Designing a minibinder against an RWD domain-containing protein

The site on this RWD domain-containing protein, from the virilis group, posed a problem of mixed chemistry. Its helices and loops placed phenylalanine, leucine and valine side chains among asparagines, threonines and positively charged groups. A binder had to cover the nonpolar surface without stranding polar atoms that would otherwise have hydrogen bonded to water.

Target sequence: MSECEEAERKDKLESVARFNKNLQSNEVLTLHYLGLPYMVLCRSPQLRLKVPLSTCNYLDGETEGIALQLIFTCPANYPLQLPIVEMVEKRNVNRELDKKLREEIAVALEQHLGLYMIVPVVTRVQMLLNNELRHH

Starting binder sequence: NSEEDDEIVREFFKAFLKAQIKYLKKSKNPQAKELLKVAKALLKEVEEAPGSISEEIIDRIEELGNAVNPVQLADQ

Predicted structure:
């Protein structure tokens, strides 16, 4: 009786975990179909993704080009819990731009709680990098 | 407690569906109107389900969430 009840509870809570894992897997598949560059760093214990972002002149090899990598770490109940988003491998990201990026990432995450968040965040950051280049 | 676990799972799917509904109400995408109807029907099914929510209902909630994603992308 106790073992039966514990097994049933485990099955019910595992359905929530499986639901979230399936949504996360489908979000990664969506990135693939959109042609967004990404790298899966790991799928267990948490989904971790790295997404490179740059201005066009960085790709052309210009020294003033802006670039960074976003690392998303998705908790088990993502997307009903926000991921951790880190900016790494930054190039030409000064202190003011860094602060603006952090603020805009936080806004994009909160606006999409319960929804897929990676593309909205990537899109917002890419727009900010492009805007920064234009104000040079 | 099996009844408590059923309520934890129910509240989880209700929260997920409410998030989809909230977004779909704000979207101007024509596909959002149909998805909103589906989301509201699923919320009612979850709220009215006796005991455990069936895997069929969970699968349909997952399909809804995945269908809302392209609407979000188009709205970007």

The starting design had 76 residues and faced the target with its first and third helices. Each trial made one or more swaps in the parent, meaning the best binder so far, and was compared with it. All structures and binding outcomes here came from computational prediction, and none was measured in an assay.

Trial 1. Q20N/Y23F left predicted affinity about the same. In the binder's first helix, Q20 had hydrogen bonded to the backbone of target G114, whereas the shorter asparagine only grazed that loop. F23 lay against target L115 just as the tyrosine had. Neither the hydrogen bond nor the tyrosine hydroxyl appeared essential, and the starting design remained the parent.

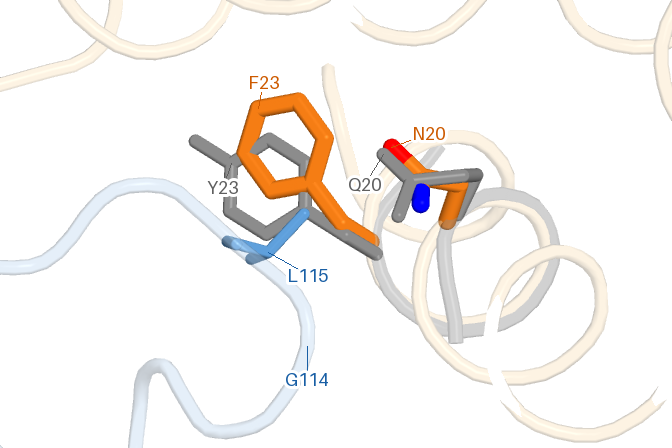
Q20N/Y23F near target G114 and L115, with old side chains in gray, new ones in orange and target residues in blue. These views use one predicted model apiece and draw its polar contacts as dashes; only those that persist from model to model count as bonds in the text.

Trial 2. Y23R was predicted to weaken binding greatly and was discarded. Arginine still reached target L115, so no missing contact explained the result. Since phenylalanine had been tolerated here, the leucine probably suited a broad aromatic face better than a flexible chain ending in a charge.

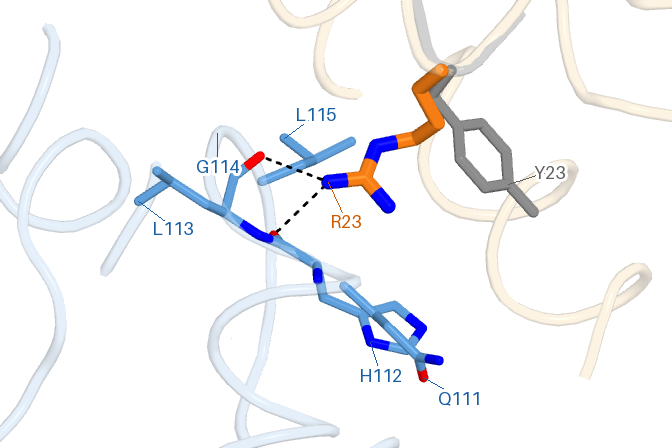
Y23R beside the target stretch from Q111 to L115.

Trial 3. With V9R, predicted affinity decreased sharply. The valine, in the binder's first helix, had rested against target K12 and V16. Arginine kept contact with K12 and hydrogen bonded to its backbone and to target S15, but left V16. Farther away, binder V71 gained contacts while N69 and Q72 lost their hold on target L115 and Y116. The new hydrogen bonds seemingly could not repay the lost nonpolar cover and a positive charge placed beside lysine. Valine was retained.

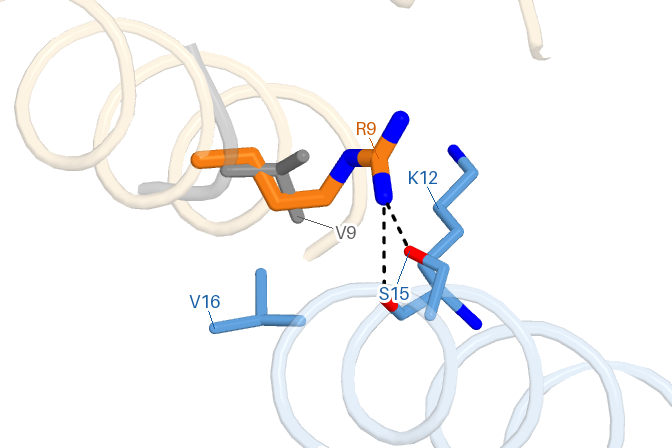
V9R with target K12, S15 and V16.

Trial 4. V9G/I58V underperformed in silico by a wide margin and was dropped. Glycine lost the contact with target K12 and scarcely reached V16, while V58, in the third helix, settled closer to target F19 than isoleucine had. Removing the side chain at position 9 was the likelier cause, particularly as glycine also tends to destabilize helices, but the swaps were not tested separately.

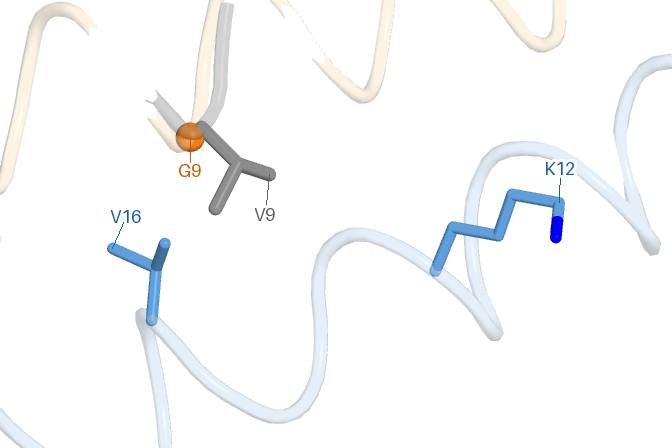
V9G with target K12 and V16.

Trial 5. F12Y/E62Q was predicted to stabilize the complex and became the new parent. In the first helix, Y12 preserved the phenylalanine's contacts with target V16, F19, N20 and L80 and added a hydrogen bond to N20. In the third, Q62 touched target F19 and hydrogen bonded to N22, as glutamate had. Binder L73 also gained target T30, while N66 and Q72 lost some packing. A hydroxyl that satisfied a polar neighbor without sacrificing the ring offered a plausible explanation, although the gain belonged to the pair.

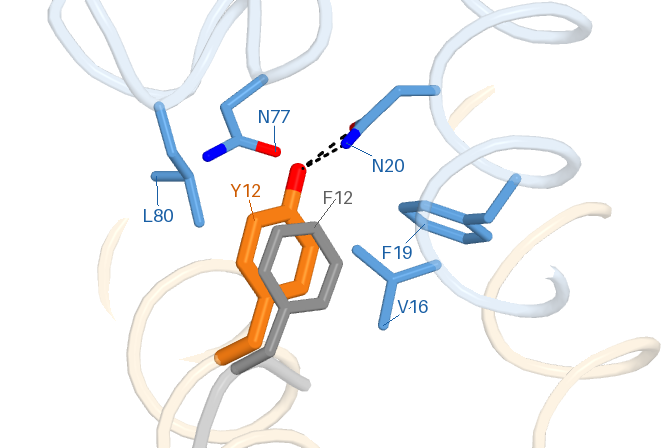
F12Y among target V16, F19, N20, N77 and L80.

Trial 6. Q20E made no appreciable difference to predicted affinity and was not kept. Glutamate lacks the amide donor of glutamine, and the hydrogen bond to the backbone of target G114 disappeared. Elsewhere, binder A19 left G114, Y12 reached the backbone of target N77, and F16 met target L80. As in trial 1, the bond to G114 seemed dispensable.

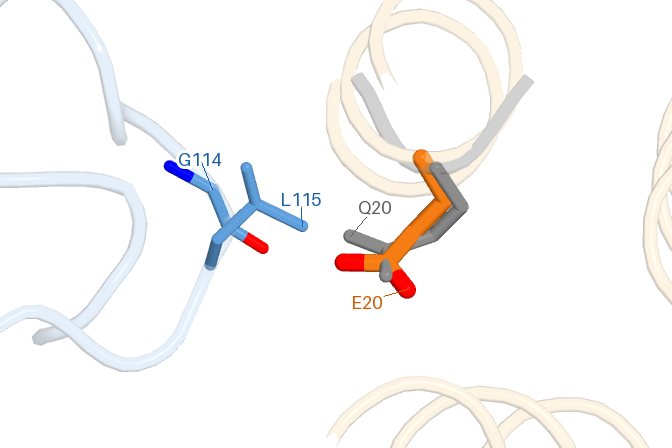
Q20E beside target G114 and L115.

Trial 7. S2D/Q62E performed on a par with the parent in silico, so the parent stood. Near the binder's N terminus, aspartate gave up the serine's hydrogen bond to target K12. The restored E62 engaged target F19 and N22 much as glutamine had. This tolerance pointed toward Y12 as the source of the gain in trial 5, though the accompanying S2D prevented a clean comparison.

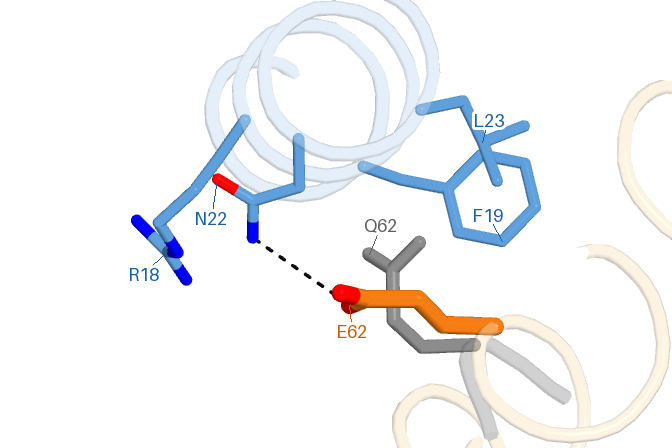
Q62E with target R18, F19, N22 and L23.

Trial 8. A15L/L73R was predicted to destabilize the complex severely and was rejected. Binder position 15 only brushed target L80 with either side chain. In the third helix, L73 had nestled among target T30, L34 and V119, and arginine abandoned that patch for target Y33. Binder Q72 and Q76 also lost contacts with target Y116 and P120, respectively. Putting a charge in a largely nonpolar recess was the probable fault, although A15L could have contributed.

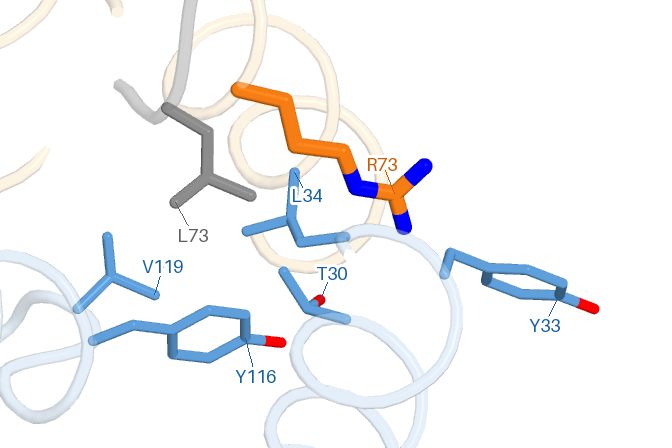
L73R with target T30, Y33, L34, Y116 and V119.

Trial 9. Predicted affinity decreased steeply with D5F/E55M, and neither swap was kept. Binder D5, in the first helix, had formed a salt bridge with target R9, and binder E55, in the third, had formed one with target R18. Phenylalanine still leaned against its arginine, while methionine hardly reached its own. Nonpolar side chains apparently made poor replacements for charge pairing, but the share of each swap was unresolved.

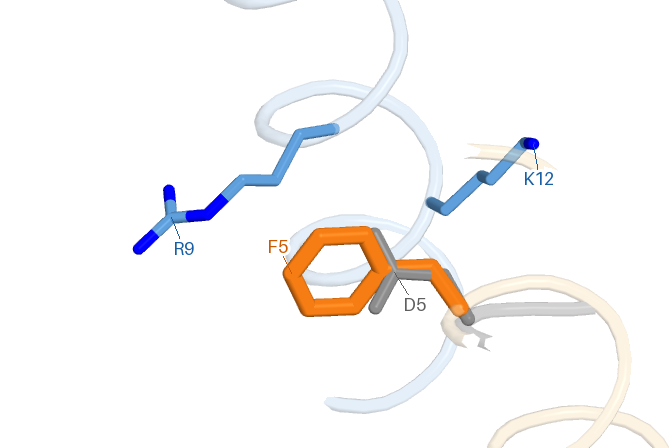
D5F near target R9 and K12.

Trial 10. G65S was predicted to leave binding essentially unchanged. Glycine and serine alike made only glancing contact with target L23 from the binder's third helix. There seemed to be room for a small side chain, but the hydroxyl found no partner on the target, and the parent kept its glycine.

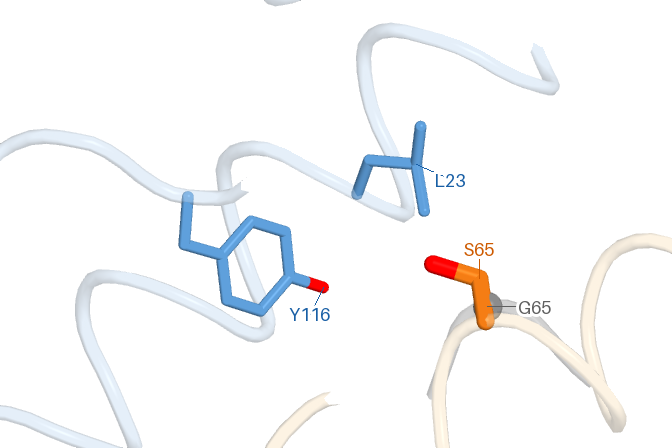
G65S near target L23 and Y116.

Trial 11. F13Y/Q72R underperformed the parent in silico and was set aside. Y13 covered target V16 and F19 as phenylalanine had, but unlike Y12 it gained no hydrogen bond to the target. R72 preserved the bond to the backbone of target Y116 while shifting its packing from that residue to L115. Binder L73 lost target T30, and binder Q76 lost target P120. Either an unpaired hydroxyl or a disturbance at the end of the third helix could have been responsible.

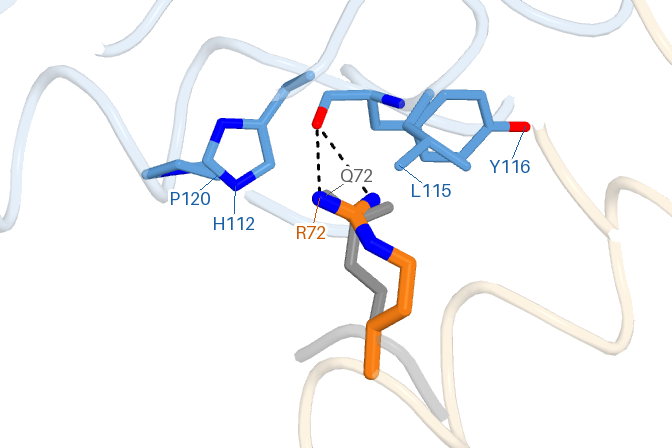
Q72R with target H112, L115, Y116 and P120.

Trial 12. E55G had little effect on predicted affinity and was not carried forward. The salt bridge with target R18 vanished, and glycine made no lasting contact in its place. That ion pair therefore appeared to contribute little, perhaps because water competed for it. The result shifted suspicion in trial 9 toward D5F, although methionine at position 55 might have carried its own cost.

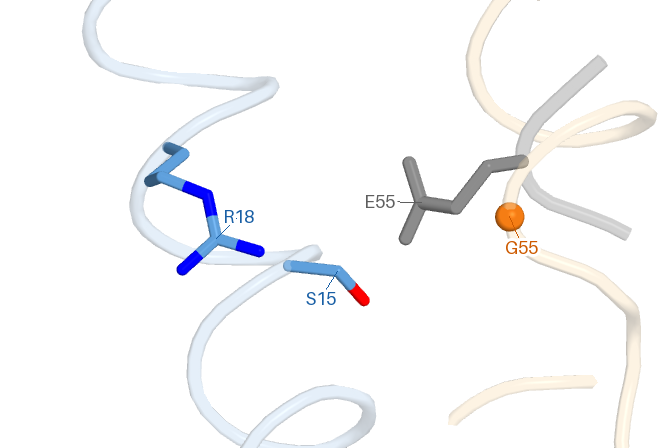
E55G near target S15 and R18.

Trial 13. Y12F/G65V was predicted to weaken binding, and the parent was retained. F12 kept the ring contacts but lost the hydrogen bond to target N20. V65 pressed against target L23, while nearby binder Q62 lost its packing with target N22. The outcome agreed with a useful role for the Y12 hydroxyl, but a branched valine might also have crowded a position that had tolerated serine.

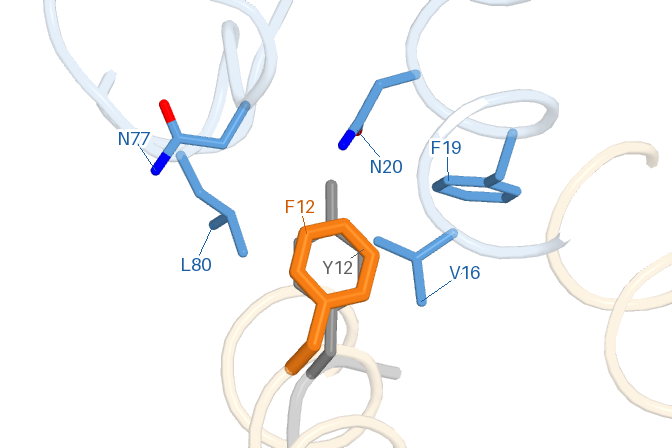
Y12F among target V16, F19, N20, N77 and L80.

Trial 14. Q76V decreased predicted affinity and was discarded. The binder's terminal glutamine had rested on target P120, whereas valine found no stable contact. Binder N69 also lost its hydrogen bond to target T30, and binder L73 parted from target L34. The short, branched side chain may have unsettled the neighboring end of the third helix.

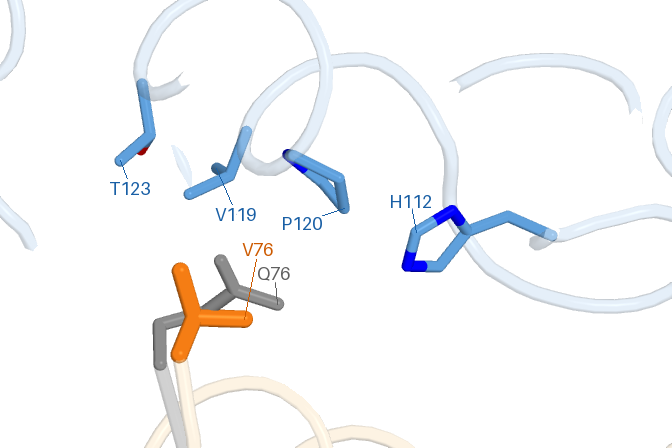
Q76V near target H112, V119, P120 and T123.

Trial 15. N66Y increased predicted affinity and was adopted into the parent. The asparagine, in the third helix, had hydrogen bonded to target N26. Tyrosine gave up that bond but spread across target N22, L23 and N26, and binder Q62 acquired a hydrogen bond to the backbone of target F19. This lone swap suggested that covering the leucine and its flanking amides with a ring was worth more than the small polar contact.

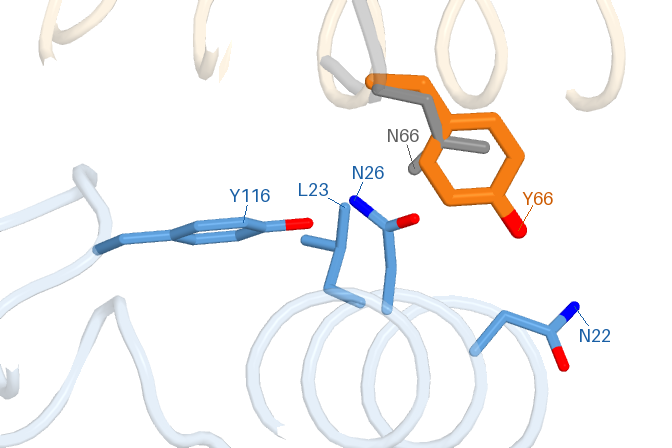
N66Y with target N22, L23, N26 and Y116.

Trial 16. Q62W/Q76W was predicted to destabilize the complex substantially and was rejected. W62 lay against target F19, N22 and L23 but lost the glutamine's hydrogen bonds, and binder Y66 lost contact with N22 and L23. W76 covered target H112, V119 and P120, which glutamine had at most skimmed in this parent. The added bulk at position 62 may have displaced the useful tyrosine, though W76 could not be excluded as a cause.

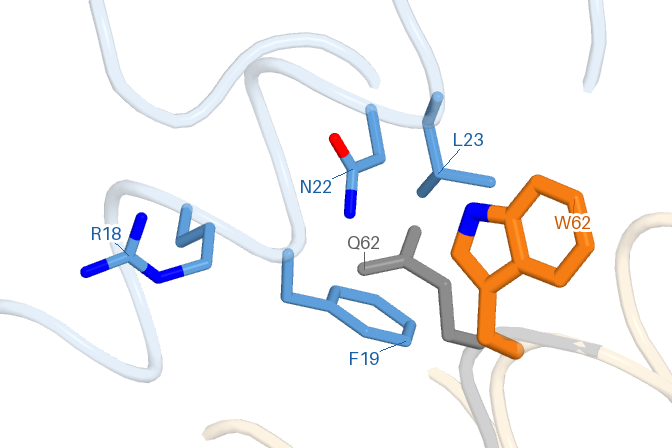
Q62W with target R18, F19, N22 and L23.

Trial 17. L73I/Q76L roughly matched the parent in silico and did not replace it. Isoleucine occupied the same patch of target T30, L34 and V119 as leucine had, consistent with a preference for an aliphatic group there. L76 added packing against target V119 and P120 with no evident benefit. Set beside trial 14, this suggested that length or shape mattered more than polarity at the terminus.

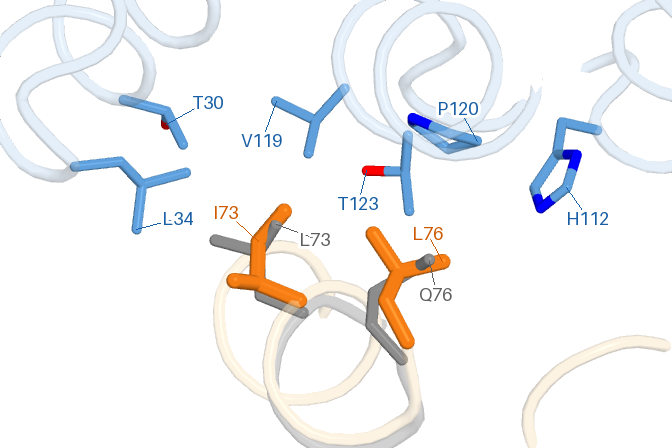
L73I/Q76L with target T30, L34, H112, V119, P120 and T123.

Trial 18. Y12V/F16L was predicted to weaken binding drastically and was not kept. Y12 had spanned target V16, F19, N20, N77 and L80, hydrogen bonding to N20 and the N77 backbone, whereas valine reached only V16. Binder L16 still touched target F19 but exchanged L23 for L80. Binder Q20 and E55 also lost their polar contacts. Shrinking both rings together probably hollowed out the center of the interface.

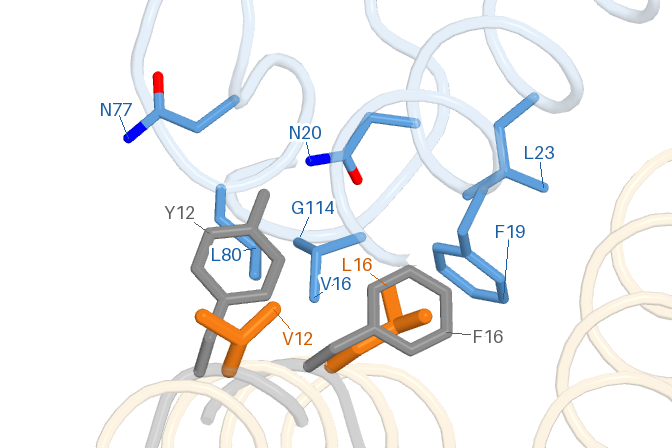
Y12V/F16L with target V16, F19, N20, L23, N77, L80 and G114.

The best design overall was the parent established in trial 15, carrying F12Y/E62Q/N66Y. It far outperformed the starting design in silico, and its interface was predicted with confidence.

Final binder sequence: NSEEDDEIVREYFKAFLKAQIKYLKKSKNPQAKELLKVAKALLKEVEEAPGSISEEIIDRIQELGYAVNPVQLADQ

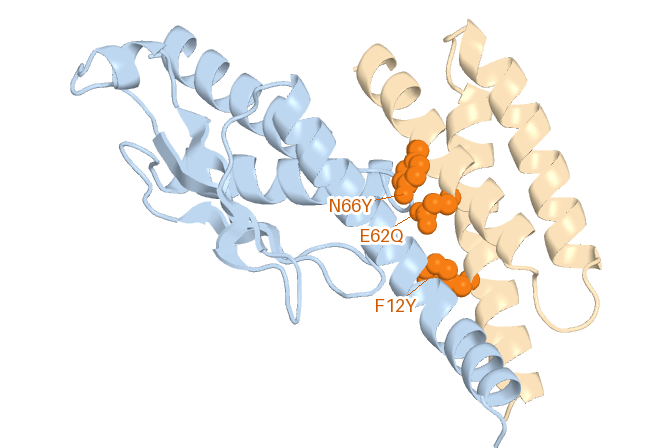
The whole final complex, with the target in pale blue, the binder in pale orange and side chains that differ from the start as orange spheres.

For this target, the predictions favored an aromatic center, with binder Y12, F13 and F16 gathered around target F19 and the Y12 hydroxyl paired with target N20. The clearest single gain came from tyrosine at binder position 66, over target N22, L23 and N26. Around this center, they favored valine at binder position 9 against target V16, tyrosine or phenylalanine at 23 against target L115, and leucine or isoleucine at 73 against target T30, L34 and V119. Glutamine or glutamate at binder position 62 suited target N22. The polar contacts of binder positions 20 and 55 appeared negotiable, while aspartate at 5 was safer retained.

The predictions argued against arginine at binder positions 9 and 23 and against valine at 76. With less certainty, because the swaps came in pairs, they also disfavored arginine at 73, glycine at 9, smaller replacements for the rings at 12 and 16, and tryptophan at 62, beside Y66.